# Recognition of ribonuclease Sa by a two-helix minibinder

A histidine on a loop of bacterial guanyl-specific ribonuclease Sa lay where both helices of a 66-residue minibinder met the enzyme. Around it were charged side chains, a tyrosine and a loop rich in glycine and alanine.

Target sequence: MALTAASSVFLGANATARETAPSVTDQMATVSVAELPREAQRTLTLIAQGGPFPYAKDGITFGNYEKRLPKMPRGYYHEYTVPTPGARNRGARRIICGGNQRAVDPCYYTQDHYNSFERIRE

Starting binder sequence: QEYKDEEDFEYMYFKKNRAKIRRKFRKARKKGKSKEDTLFLMAEIINKYEKRYEKKLAKWRKKNQQ

Folding the sequences together gives this model.
């Protein structure tokens, strides 16, 4: 763990080690692709292929207005539906991916309609 | 209203309703008979809010496109 690197070589008393703030993803729980529900795994496959997607809103921009994901330029994040078995609607589950349209890294998974996220790891 | 685009409008709608949705999700987690049942109950909750949102969005689009 972090260590003090303050030294008395300074004329004045010295500063302790500088703390580097963790990024938001360093504090976020993770989930492996293998641990994801099968529906989420299928959604990742569709993202990598560029579709076709089952919901009209799949692939639209996700604004990250509440800053729960790392800050990126507008348009960086796209969202995709993870179907809920038995539901006739989009449900509460989503995958958010950053980068180009077929990019599947970084991606984040939410089961609660954007209230909390897990980072998807290979 | 001072929404600049559709993304701002959607954000503000769900922001206003977030506390209510979270409470309903907590109740669904307590009532659900299984993980799958809980996810279905949560999907029904979101469906109601999304249907209301789509109606509001349609009105907003008319004011801002015509």

The histidine, His113, touched Phe14 and Phe25 on the binder's first helix and Ile46 on its second. Each trial mutated the working design, meaning the best design up to that point, and was compared with it. All structures and changes in binding were predicted by computation, not measured.

## Trial 1: Phe14His and Ala43Val

Binder Phe14 rested on target His113, and binder Ala43 on target Thr84. In the Phe14His/Ala43Val variant, the predicted interaction was greatly weakened, and no reliable bound arrangement emerged. A more polar ring may have suited His113 poorly, or branched valine may have crowded the loop.

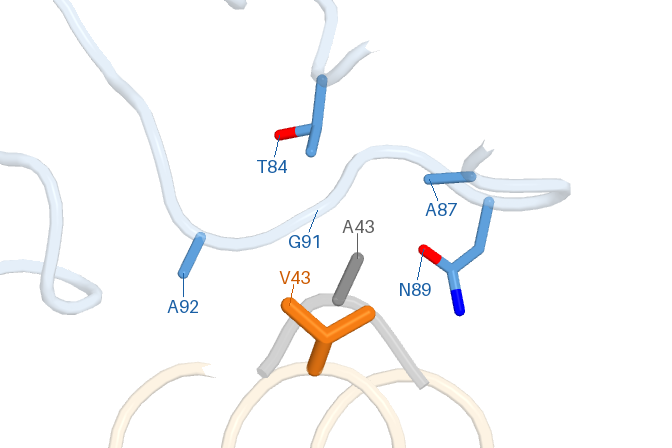
Ala43Val near target Thr84, Ala87, Asn89, Gly91 and Ala92, with the old side chain gray, the new one orange and target residues blue. Each close-up shows one of several predicted models, with close polar atoms joined by dashes; only those that persist from model to model count as bonds in the text.

## Trial 2: Phe25Arg and Glu44His

The binder's Phe25 covered target Asp112 and His113, while its Glu44 only grazed target Asn89. Phe25Arg with Glu44His amounted to a large loss for predicted binding. The binder could not be placed with confidence, possibly because a flexible, charged arginine was a poor substitute for an aromatic face.

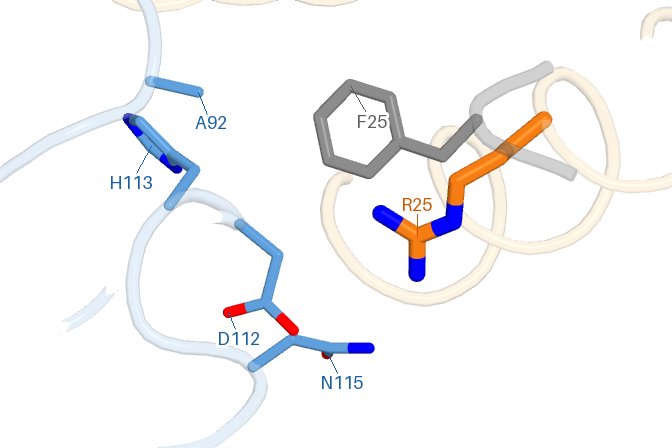
Phe25Arg beside target Ala92, Asp112, His113 and Asn115.

## Trial 3: Arg18Lys and Phe25Leu

Binder Arg18 formed a salt bridge with target Glu66 but lay near the like-charged Arg68; binder Phe25 spanned target Asp112 and His113. Binding was modelled for Arg18Lys with Phe25Leu, which hurt it badly. Lysine kept the arginine's contacts and added a hydrogen bond to target Asn115, whereas leucine reached only Asp112. Lost packing on His113 seemed the likelier cause.

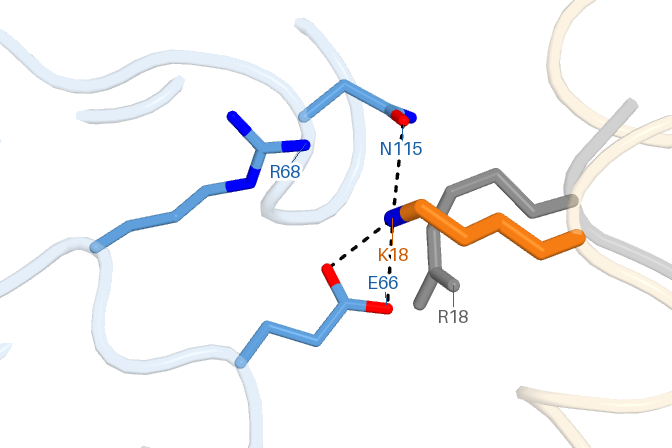
Arg18Lys with target Glu66, Arg68 and Asn115.

## Trial 4: Asp8Val and Glu50Asn

Binder Asp8 hydrogen-bonded to target Tyr65, and binder Glu50 paired with target Arg94. In the Asp8Val/Glu50Asn variant, the computed interaction was much weaker. No trustworthy complex was obtained, so the cost could not be assigned to either lost carboxylate.

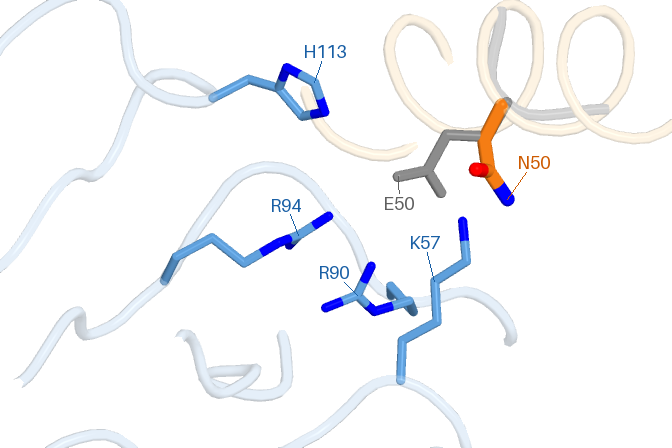
Glu50Asn, overlaid on the working design's pose, near target Lys57, Arg90, Arg94 and His113.

## Trial 5: Arg22Val and Ala43Arg

The binder's Arg22 lay against target Asn115, and its Ala43 against target Thr84. Arg22Val with Ala43Arg was a severe loss for predicted binding and left the binding mode unresolved. Arginine may have been too large for the alanine's place, although the shorter valine could also have contributed.

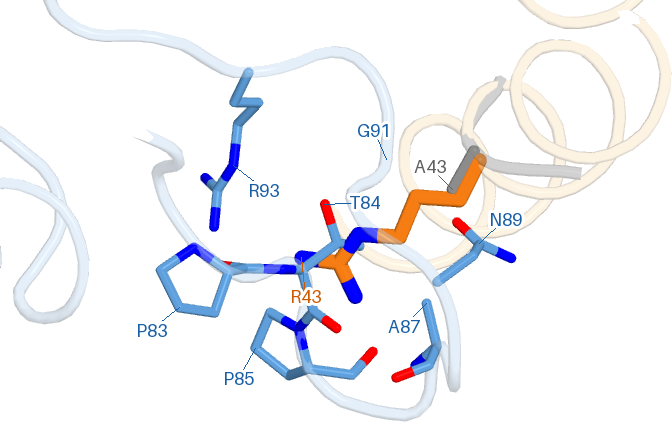
Ala43Arg, overlaid on the working design's pose, near target Thr84, Ala87, Asn89 and Arg93.

## Trial 6: Arg22Met and Asn47His

Binder Arg22 and Asn47 touched target Asn115 and Asn89, respectively. Binding was computed for Arg22Met with Asn47His, which helped it, and both mutations were carried forward.

Met22 reached target Asp112 as well as Asn115, while His47 merely brushed Asn89. Binder Phe25 and Met42 gained contact with target Ala92, and the backbone of binder Ala43 hydrogen-bonded to Asn89, although the salt bridge from binder Glu50 to target Arg94 opened. Flexible, uncharged methionine may have allowed closer packing, but its effect was not isolated.

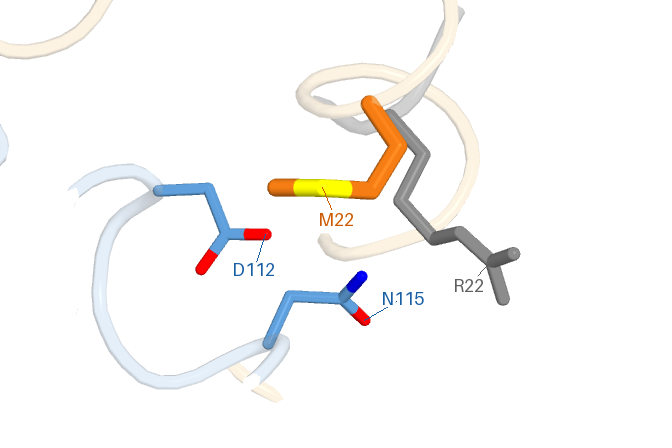
Arg22Met beside target Asp112 and Asn115.

## Trial 7: Lys15Asn and Ile46Ser

Binder Lys15 leaned on target Glu66, and binder Ile46 on target Ala92 and His113. In the Lys15Asn/Ile46Ser variant, the predicted interaction was weakened.

Asn15 scarcely reached Glu66, while Ser46 kept the isoleucine's neighbours. Binder Glu50 gained bonds to target Arg94 and His113, but binder Phe25 and Met42 left Ala92, and binder Glu10 lost its salt bridge to target Lys57. The new polar contacts apparently did not make up for the lost packing and charge pairing.

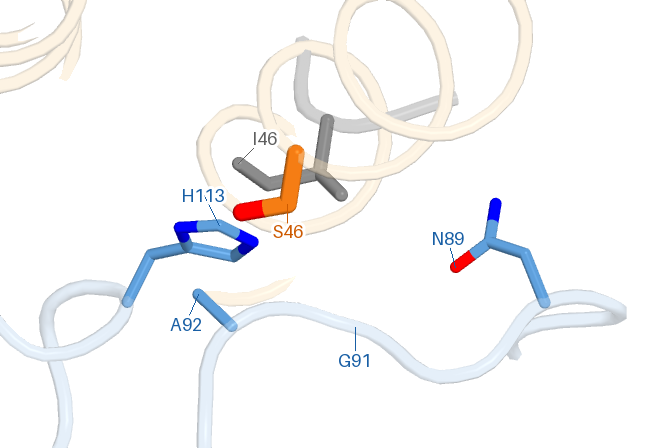
Ile46Ser among target Asn89, Gly91, Ala92 and His113.

## Trial 8: Leu39Asp and Ala43Gln

Binder Leu39 lay along target Arg93, and the backbone of binder Ala43 bonded to target Asn89. Leu39Asp with Ala43Gln proved a large loss for modelled binding, with no dependable placement of the binder. Since aspartate could in principle complement Arg93, suspicion fell more on the bulk of glutamine.

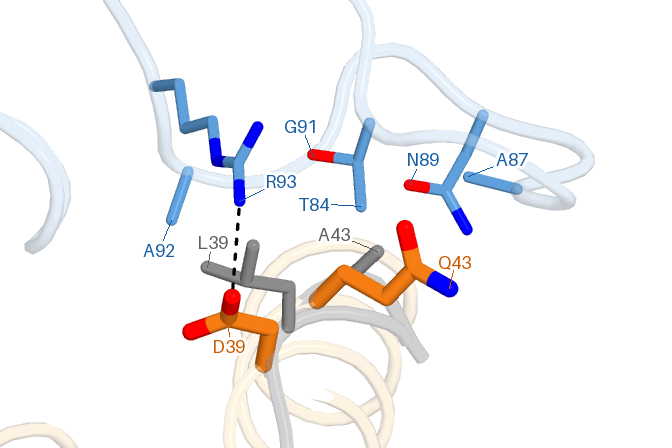
Ala43Gln and Leu39Asp near target Thr84, Asn89 and Arg93.

## Trial 9: Glu7Asp and Phe14Ala

Binder Glu7 made only glancing contact with target Ile60, Thr61 and Arg74, while binder Phe14 met target His113. Binding was predicted for Glu7Asp with Phe14Ala, which hurt it severely. The geometry of the complex became uncertain. Removing the ring beside His113 was a more plausible cause than shortening a peripheral acid.

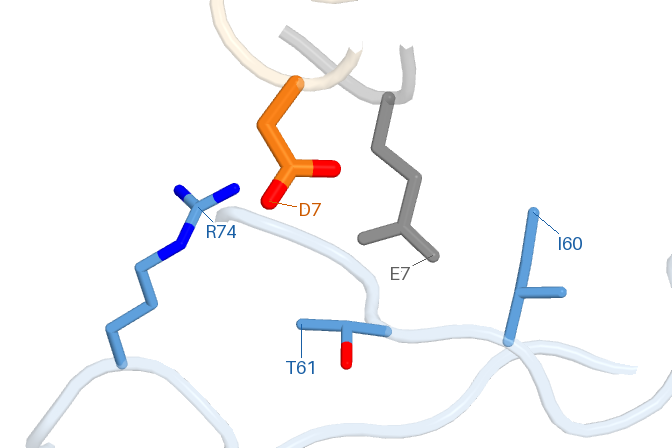
Glu7Asp, overlaid on the working design's pose, near target Ile60, Thr61 and Arg74.

## Trial 10: Phe14Ser and Glu50Leu

The binder's Phe14 sat against target His113, and its Glu50 now only skirted target Asn89 and Arg94. In the Phe14Ser/Glu50Leu variant, the predicted interaction was sharply weakened, and no convincing complex formed. The result again suggested a need for the phenyl ring, though leucine near Arg94 may have added a penalty.

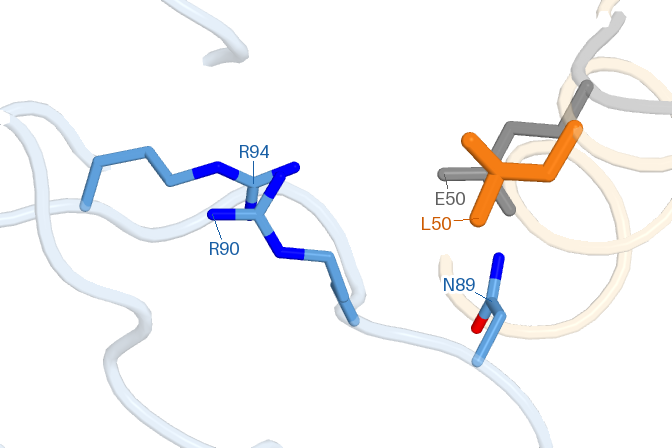
Glu50Leu, overlaid on the working design's pose, near target Asn89, Arg90 and Arg94.

## Trial 11: Phe40Met and Glu44Ser

Binder Phe40 covered target Gly86 and Ala87, and binder Glu44 formed a salt bridge with target Arg88. Phe40Met with Glu44Ser was essentially a non-event for predicted binding, and neither was retained.

Methionine covered the same residues, while serine made no lasting contact. Binder Glu50 regained target Arg94, but binder Phe25 and Met42 left target Ala92, and the backbone bond to target Asn89 disappeared. Either the Arg88 bridge mattered little or gains and losses balanced.

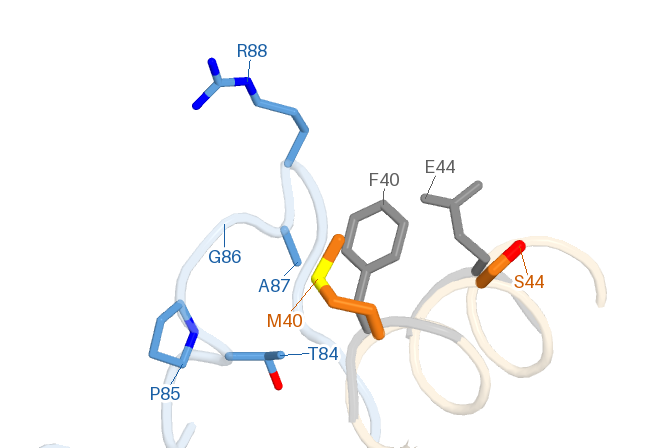
Phe40Met and Glu44Ser along target residues Thr84 to Arg88.

## Trial 12: Phe25Ala and Phe40Leu

Binder Phe25 touched target Ala92, Asp112 and His113, and binder Phe40 touched target Gly86 and Ala87. Binding was modelled for Phe25Ala with Phe40Leu, which hurt it greatly. Leucine preserved the loop contacts, but Ala25 had no stable partner, which pointed to the missing ring at position 25.

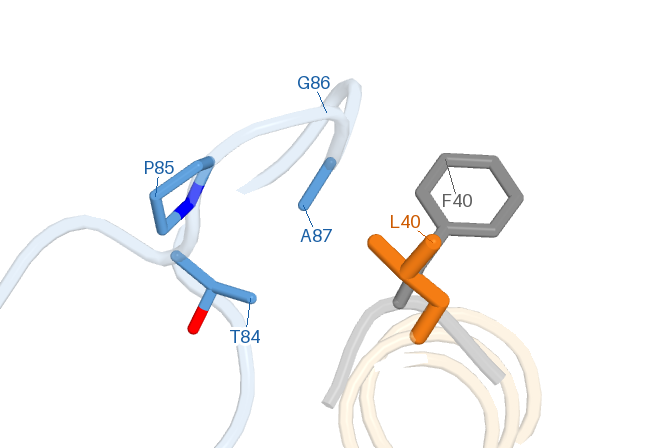
Phe40Leu beside target Thr84, Pro85, Gly86 and Ala87.

## Trial 13: Arg18Asn and Leu39Glu

Binder Arg18 still paired with target Glu66 close to Arg68, and binder Leu39 rested on target Arg93. In the Arg18Asn/Leu39Glu variant, the predicted interaction was strengthened, and this became the working design.

Asn18 hydrogen-bonded to target Asn115, and Glu39 added a salt bridge to Arg93 while keeping the packing. Binder Tyr11 gained a hydrogen bond to Glu66, binder Ala43 met target Thr84, and binder Glu50 paired with target Arg94. The Ala92 and Asn89 contacts acquired on the target in trial 6 were lost. Better charge matching probably helped, through less repulsion at Arg68, attraction at Arg93, or both.

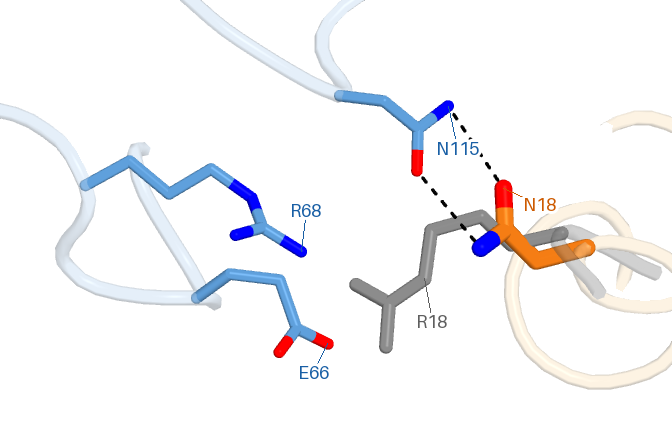
Arg18Asn with target Glu66, Arg68 and Asn115.

## Trial 14: Asp8Tyr and His47Gly

Binder Asp8 touched and hydrogen-bonded to target Tyr65, while binder His47 lay against target Asn89. Asp8Tyr with His47Gly was a gain for predicted binding, and both entered the working design.

Tyr8 packed against Tyr65 without the hydrogen bond. Gly47 hardly touched Asn89, but the backbone of binder Ala43 bonded to that residue again. Aromatic contact, extra room for the loop, or both could have accounted for the gain.

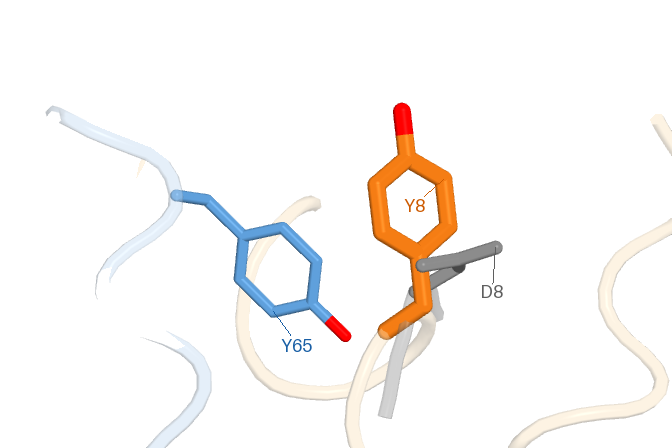
Asp8Tyr beside target Tyr65.

## Trial 15: Phe14Leu and Glu39Asp

Binder Phe14 contacted target His113, and binder Glu39 engaged target Arg93 through both packing and charge. Binding was computed for Phe14Leu with Glu39Asp, which hurt it. Leucine still reached His113, and aspartate kept the salt bridge but not the packing; binder Lys15 also lost its bridge to target Glu66. Both smaller side chains probably offered less contact surface.

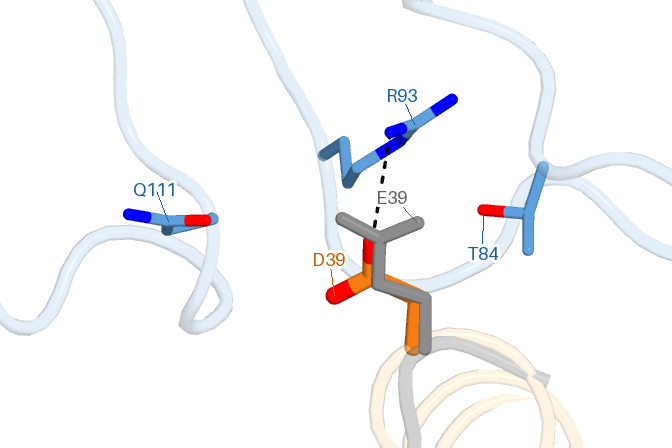
Glu39Asp near target Thr84, Arg93 and Gln111.

## Trial 16: Tyr8Pro and Ala43Ser

Binder Tyr8 rested on target Tyr65, and binder Ala43 met target Thr84 and Asn89. In the Tyr8Pro/Ala43Ser variant, the modelled interaction was weakened. Serine preserved the alanine's contacts, but proline nearly lost Tyr65, and binder Glu7 no longer packed against target Thr61. The damage probably lay in the first helix, where proline removed a ring and may have strained the backbone.

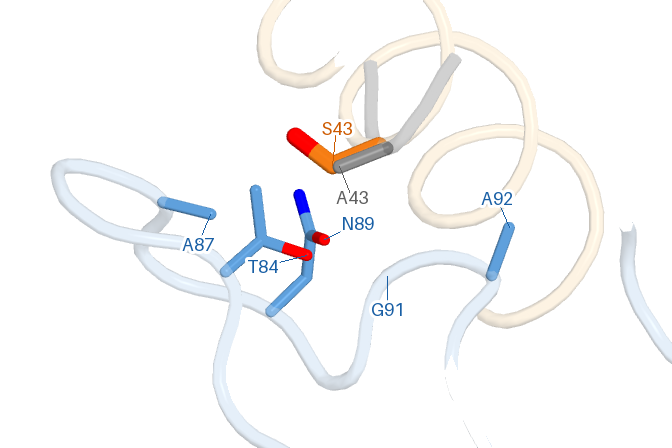
Ala43Ser among target Thr84, Ala87, Asn89, Gly91 and Ala92.

## Trial 17: Phe14Leu and Glu39Val

The binder's Phe14 lay on target His113, and its Glu39 paired with target Arg93. Phe14Leu with Glu39Val was a heavy loss for predicted binding, leaving no credible bound arrangement. Trial 15 shared Leu14 and suffered less, so in that background aspartate served better than valine, most likely because it could pair with Arg93.

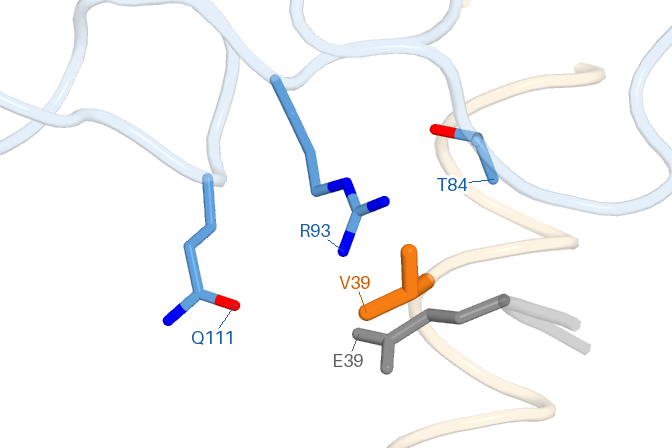
Glu39Val near target Thr84, Arg93 and Gln111.

## Trial 18: Met22Ser and Ile46Gln

Binder Met22 touched target Asn115, and binder Ile46 fitted against target Gly91, Ala92 and His113. Binding was predicted for Met22Ser with Ile46Gln, which hurt it badly.

Ser22 hydrogen-bonded to target Asp112 and Asn115, and Gln46 kept the isoleucine's neighbours while bonding to His113. Binder Asn18 switched from Asn115 to His113, binder Glu7 traded packing on target Thr61 for a bond to Tyr65, and binder Lys15 lost its bridge to target Glu66. These contacts did not explain so large a decline; the cost of stripping water from polar groups may have contributed.

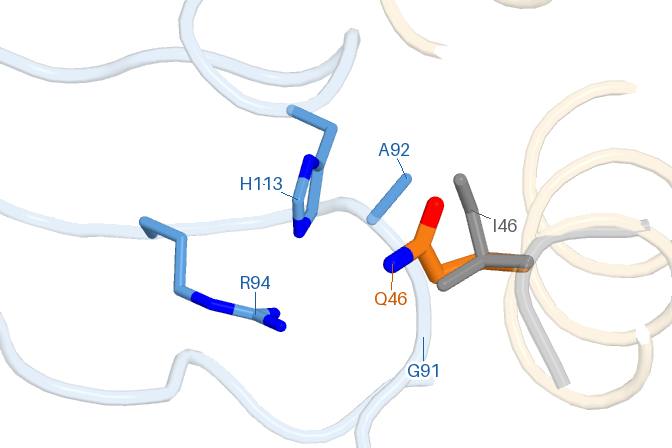
Ile46Gln among target Gly91, Ala92, Arg94 and His113.

## The resulting design

The best design came from trial 14 and was predicted to bind far better than the start, with a confidently modelled interface. Its net mutations were Asp8Tyr, Arg18Asn, Arg22Met, Leu39Glu and Asn47Gly.

Final binder sequence: QEYKDEEYFEYMYFKKNNAKIMRKFRKARKKGKSKEDTEFLMAEIIGKYEKRYEKKLAKWRKKNQQ

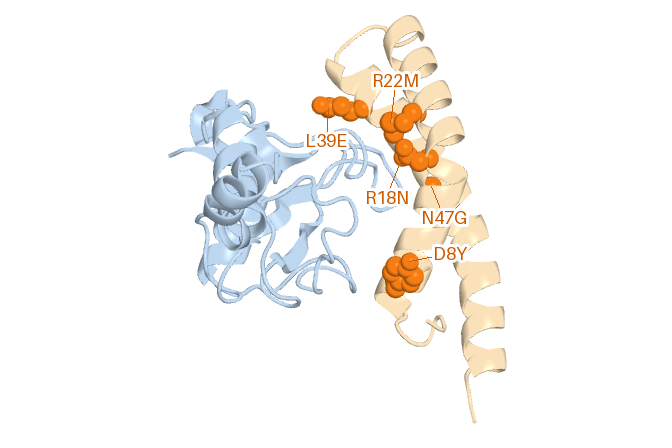
The whole final complex, with the target pale blue, the binder pale orange and side chains that differ from the start as orange spheres.

## What the target wanted from a binder

The predictions favored a nonpolar surround for target His113, built from binder Phe14, Phe25 and Ile46, together with a small Ala43 against the target loop bearing Thr84 and Asn89. Every variant altered at one of these binder positions fared worse, although the paired mutations made each individual role an inference.

Around that core, the favored binder placed Glu39 against target Arg93 and Glu50 against target Arg94, with neutral Asn18 and Met22 beside target Asn115. Its Tyr8 and Tyr11 lay on target Tyr65, its Lys15 paired with target Glu66, and position 47 needed no side chain. Position 40 appeared to accept methionine in place of phenylalanine.

The predictions argued against shrinking the binder side chains around His113 or making them polar, even in return for hydrogen bonds. They also disfavored variants with added bulk at position 43, proline at position 8, or a shorter acid or valine in place of Glu39.